This site on the L-threonylcarbamoyladenylate synthase of Francisellaceae asks a binder to cover nonpolar side chains that lie among charges of both signs. Leucines and a phenylalanine share a largely helical surface with lysines and acids, and covering the first group risks stripping water from the second. All structures and outcomes here come from computation, and none from an assay.

Target sequence: MLTSKIDEIIKDLKENKIVAIPTDTIYGFSCLINESAIKSILSLKRREPSKGLIIISSNPKHLANFIKLEILSKAQLDKIFSETLEPTTWIVPAKNTETWLTGGKDTIAVRLTNNETIEKITSNLSQAIISTSANLSGNESLSTTSMIDSAFPNIKILETNKTLNTKPSKIIDIIKNIQIR

Starting binder, 70 residues: RREERRERIFEQLDRFLDRLWDSERGRKLRREYKSRQEFYETVRAYMLRPIDRMSLEELEREIEREFLEQ

Structure prediction before any mutation:
């Protein structure tokens, strides 16, 4: 269901529902960070292996809550929390290793963004949210709100008049210092 | 350079952060953070972007707003 009202998106998120929102890259599915919400979003992506769930916020404090900060150098922290030329997702040591959150790994993916939609949502919620790509099985990308609405009629979709970057974010492992994507 | 300026400002904030952590208001911080070091690292992460745009006094007020008044 399409909406132009961000308050409707925030309401659905507070009700522990999955929403589709524009991000600093492409449209993504989002939910709150809890076991039932994350299980629901992973179930949605069953046919295509998830590229991983990303914890996204405009506030570094929200992301720091999920990062095992004490094992990172000052230089590594500065990379994760500095502005980047391109949207960048960091694979970082996880502070909280609950299986439903990390899938049995000791790392987690985080993204700090100044995207206006994410800023409004995360500021209202006072917390980070989950983000993943809005795609179907295979390599098909859902590039329009019409395609997303057709594929997922029960998910509320935030419309935007802004041009989105169609390229996915970079993914960099901070410990290994390698670019994965 | 930019890195050196940032480190000088973080050093100047050091006394302020010690006062906050040790204060009665700092009880909230000591409950929320595992250690003083974790609090300082979180402040560093939060301040990295605004530190280039704010005076020391503005940074201190911003820390109080974000970490104590939320």

The binder meets the target mainly through its third and fourth helices. Each design makes one swap in the template, meaning the best binder so far, and is compared with it.

## Design 1: E66D

The binder's E66, in helix 4, hydrogen-bonds to the target's N59 and engages target K61 through a salt bridge, a backbone hydrogen bond and side-chain packing. E66D keeps the charge on a side chain one methylene shorter.

The design underperforms the template by a wide margin in silico, and no reliable complex is predicted. Aspartate probably lacks the reach to serve both partners, and it also suits helices less well.

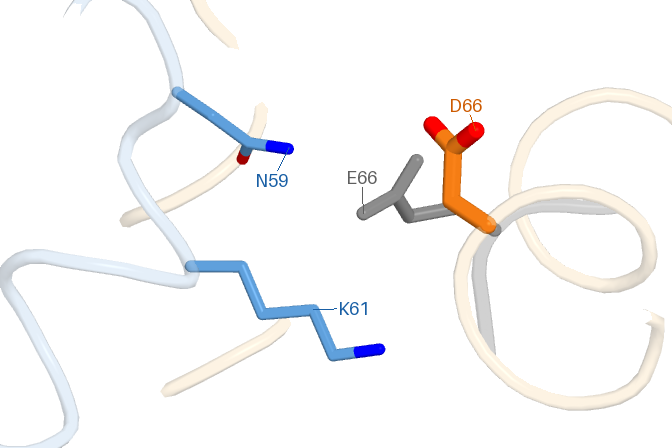
E66D is laid onto the template's pose beside target N59 and K61, with the old side chain gray, the new one orange and target residues blue. Only one of the repeated predictions is pictured each time, with dashes for its possible hydrogen bonds; the description keeps to bonds found in a majority of the models.

## Design 2: E66W

E66W replaces the same glutamate, the partner of target N59 and K61, with a large aromatic group.

In silico it underperforms severely, and its placement on the target is uncertain. An indole can lie against a lysine but cannot form a salt bridge, and its bulk may fit this polar spot poorly.

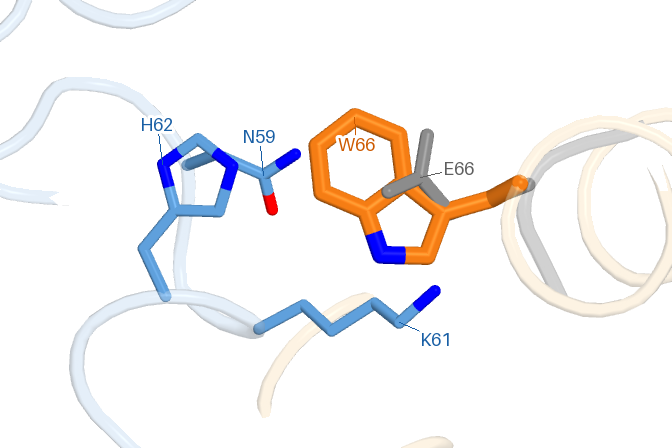
E66W is overlaid on the template's pose with target N59, K61 and H62.

## Design 3: E41G

In helix 3, the binder's E41 rests against target L69. E41G removes its side chain altogether.

This design greatly underperforms in silico, with no dependable pose. The glutamate's methylenes probably supply useful nonpolar contact, and glycine may also loosen the helix that carries much of the interface.

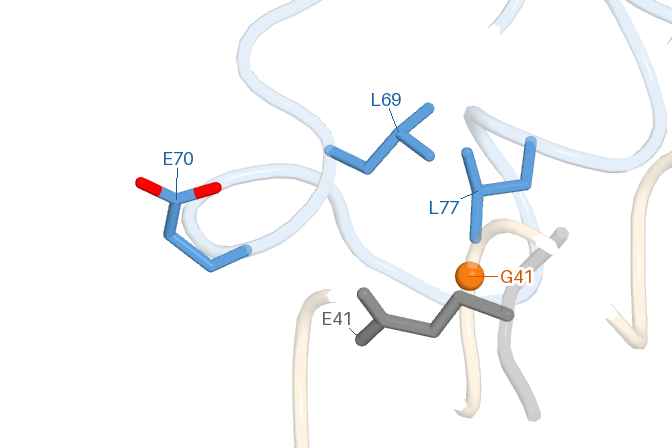
E41G is shown with target L69, E70 and L77.

## Design 4: E66Q

E66Q keeps the length of the glutamate that bridges target N59 and K61, but turns its carboxylate into a neutral amide.

The result is heavy underperformance in silico, without a trustworthy binding mode. Glutamine can still form hydrogen bonds, so the charge seems to matter. Read alongside aspartate, it suggests that the position needs both charge and reach.

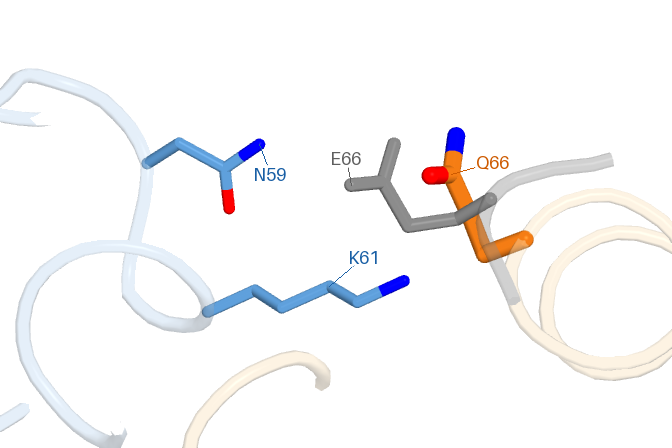
E66Q appears beside target N59 and K61.

## Design 5: L48V

The binder's L48, in helix 3, lies against target D78 and F81. L48V substitutes a smaller hydrophobe that branches nearer the backbone.

It far outperforms the template in silico and takes its place. V48 keeps both contacts and adds target S82, against which binder R49 now also packs. Binder E41 comes up against the like-charged target E70, while binder Y46 leaves target N59. The shorter side chain may let helix 3 settle more snugly near F81 and S82.

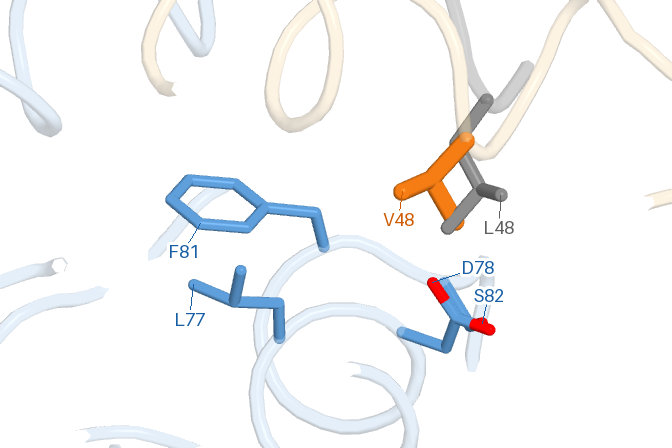
L48V is shown among target L77, D78, F81 and S82.

## Design 6: E66Y

On the template carrying V48, E66Y trades the acid that pairs with target N59 and K61 for a phenol.

Once more, a swap here underperforms sharply in silico and leaves the pose unresolved. The hydroxyl can hydrogen-bond, but it is uncharged and sits at the end of a rigid ring, so it probably cannot stand in for the carboxylate.

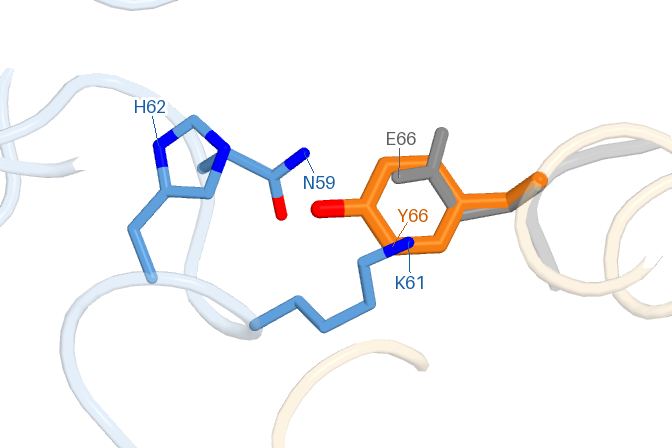
E66Y is laid onto the template's pose near target N59, K61 and H62.

## Design 7: R6K

In the current template, R6 of binder helix 1 forms a salt bridge with target D78. R6K exchanges its guanidinium for an amine.

The two perform about equally in silico, and the template stays. K6 retains the bridge, which suggests that either cation serves.

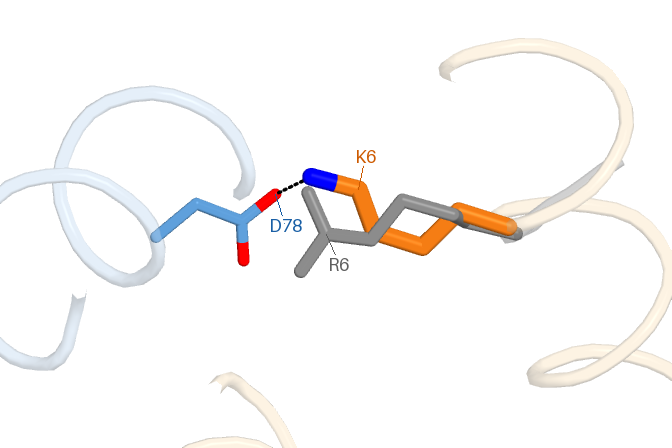
R6K is drawn with target D78.

## Design 8: F67D

The binder's F67, in helix 4, leans on target K61. F67D offers that lysine an acid in place of a ring.

The design underperforms drastically in silico, and no convincing complex emerges. Binder E66 already supplies a countercharge, and the ring probably contributes something different: a nonpolar surface for the lysine's long aliphatic stem. It may support the binder's own fold too.

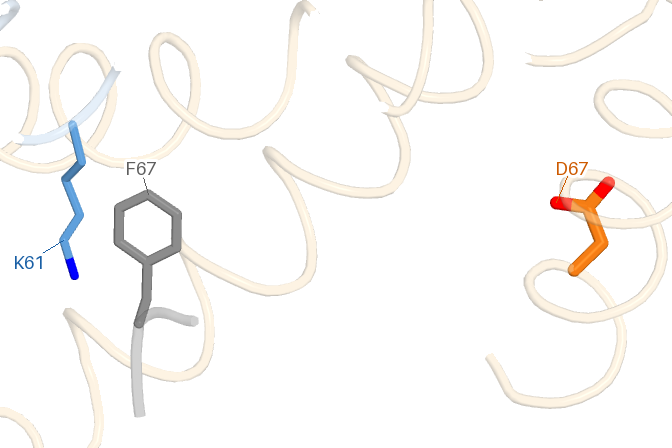
F67D is overlaid on the template's pose next to target K61.

## Design 9: E3P

Near the start of helix 1, the binder's E3 sits close to the like-charged target D78. E3P removes that charge.

In silico the design is level with the template and is not carried forward. P3 makes no lasting contact with the target. Any repulsion here is presumably weak, and a helix's first turn generally tolerates proline.

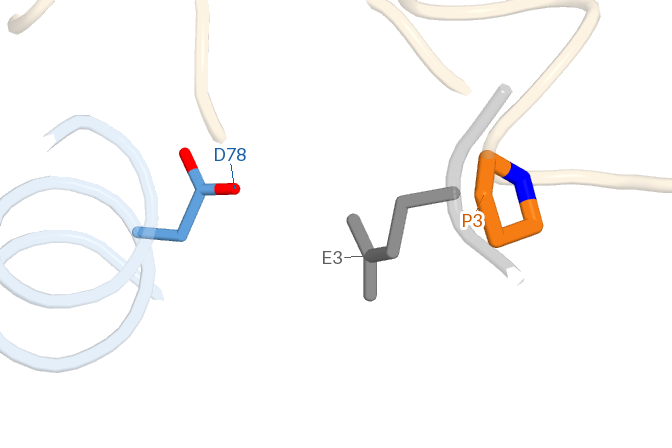
E3P is shown with target D78.

## Design 10: E38K

The binder's E38, in helix 3, forms a salt bridge with K95 in a target loop. E38K reverses its charge.

A large underperformance follows in silico, and the binder finds no well-defined position. The likely cause is that an attractive pair becomes two neighboring cations, although this swap cannot separate the lost bridge from the added repulsion.

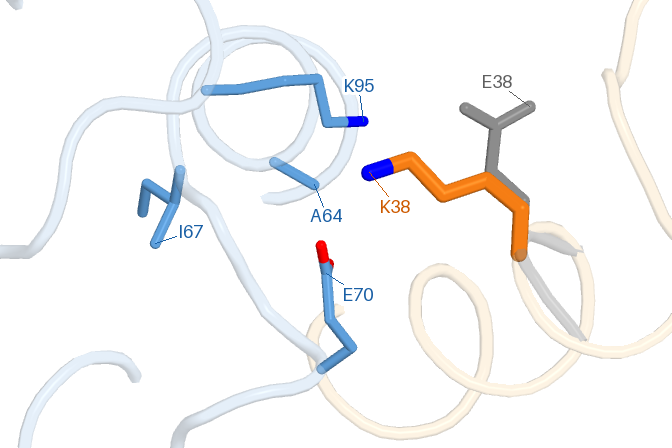
E38K is laid onto the template's pose with target A64, I67, E70 and K95.

## Design 11: Y40A

Y40 belongs to binder helix 3 but has no persistent contact with the target. Y40A cuts it back to a methyl group.

This design outperforms the template in silico and succeeds it. A40 does not touch the target either, but binder R44 gains target L77, binder Y46 returns to target N59, and binder E41 stops packing against target E70. The effect appears indirect, perhaps arising from alanine's preference for helices or a small shift in how the binder's helices fit together.

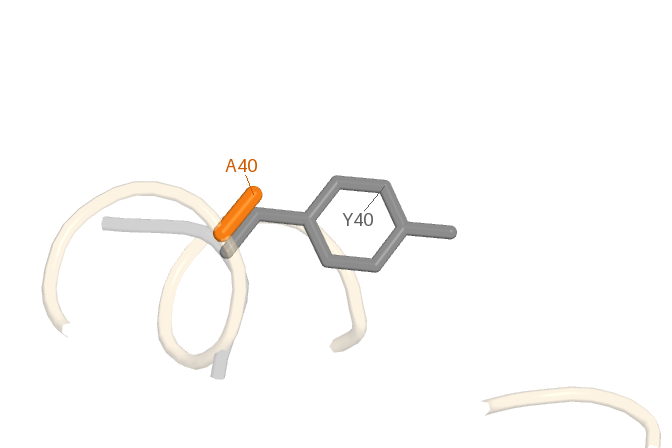
Y40A is shown with no target residue close enough to draw.

## Design 12: R27E

R27, in binder helix 2, makes no regular contact with the target. R27E reverses its charge.

Performance in silico is essentially unchanged, so the swap is dropped. E27 likewise stays clear of the target, which probably explains the indifference.

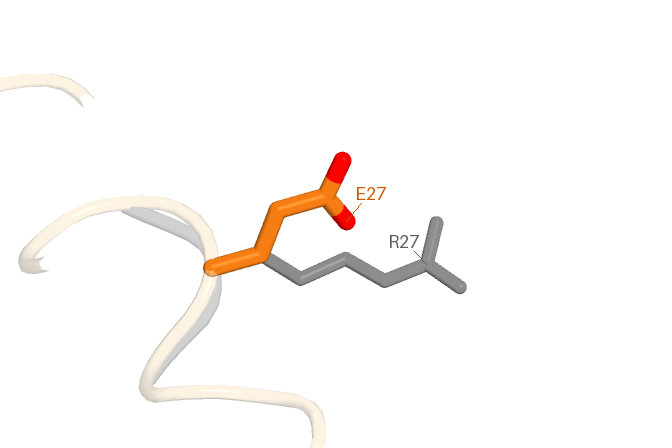
R27E is shown with no target residue within drawing range.

## Design 13: E41L

In the template carrying A40 and V48, binder E41 touches target L69 and lies near the negative charge of target E70. E41L puts an uncharged hydrocarbon there.

Leucine outperforms glutamate in silico, and this design becomes the template. L41 contacts both L69 and E70, plausibly improving the nonpolar fit while removing a repulsion. Glycine also removes the charge yet fares much worse in the starting binder, so a side chain that fills the space seems necessary.

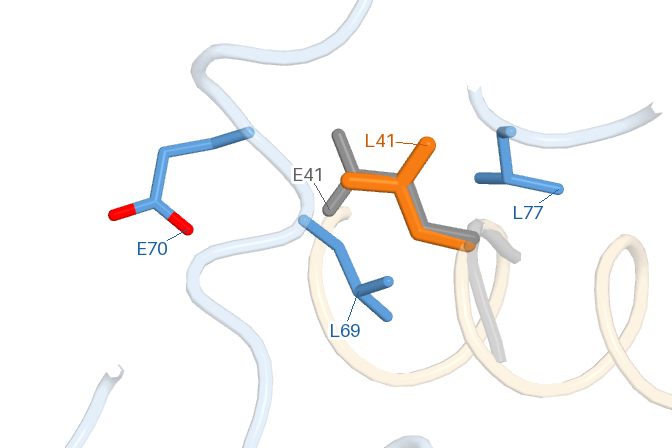
E41L appears with target L69, E70 and L77.

## Design 14: R53W

The binder's R53, in helix 3, only grazes target E83. R53W replaces it with a broad aromatic surface.

The design neither outperforms nor underperforms appreciably in silico, and the template is kept. W53 finds no stable partner on the target, although binder L41 picks up target L77. Position 53 is probably too peripheral to matter much.

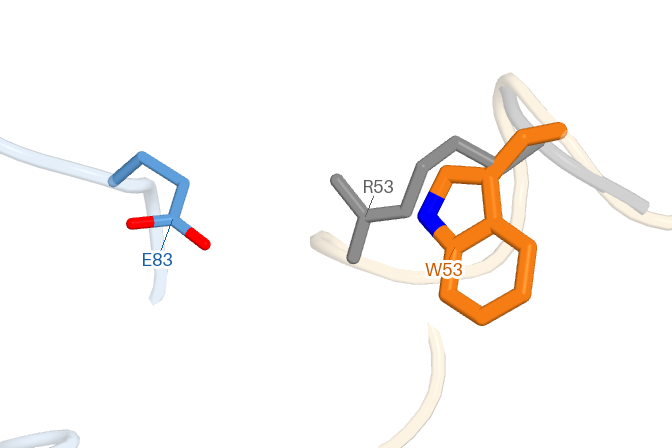
R53W is drawn beside target E83.

## Design 15: R44V

R44, in binder helix 3, forms a salt bridge with target D78 and lies along target K74 and L77, despite sharing the lysine's charge. R44V substitutes a short hydrophobe.

It underperforms in silico and is set aside. V44 merely brushes L77. Binder F10 now meets target K74, binder T42 meets target A64, and binder E7 is no longer close to D78, but these changes do not compensate. Arginine's salt bridge and long stem apparently outweigh its repulsion from K74.

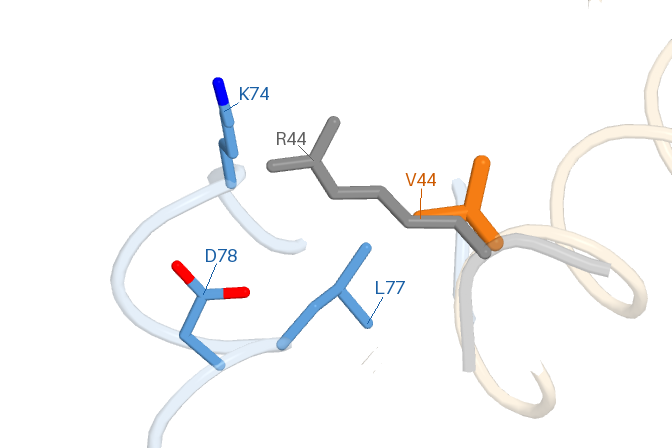
R44V is shown with target K74, L77 and D78.

## What the target wants

The best design overall carries Y40A/E41L/L48V. It far outperforms the starting binder in silico, and its interface is predicted with confidence.

Final sequence: RREERRERIFEQLDRFLDRLWDSERGRKLRREYKSRQEFALTVRAYMVRPIDRMSLEELEREIEREFLEQ

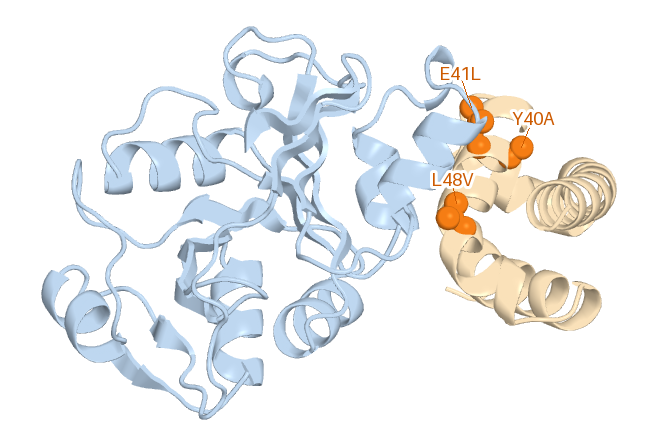
The final complex shows the target in pale blue and the binder in pale orange, with side chains that differ from the start as orange spheres.

The predictions favor a helix 3 with well-sized nonpolar side chains: valine over leucine at binder position 48, against target D78, F81 and S82, and leucine at 41, against target L69 and E70. Alanine is preferred to tyrosine at 40, apparently indirectly. Binder A45 touches target F81, and binder R49 hydrogen-bonds to the backbone of target F81 and S82, though neither position is tested.

Around these contacts, the predictions favor matched charges: binder E38 for target K95, binder R44 for target D78, and binder E66 for target N59 and K61, with the ring of binder F67 alongside that lysine. They disfavor each tested replacement of E66, even the conservative ones, as well as glycine at 41, lysine at 38, valine at 44 and aspartate at 67. The swaps tried at binder positions 3, 6, 27 and 53 make little predicted difference.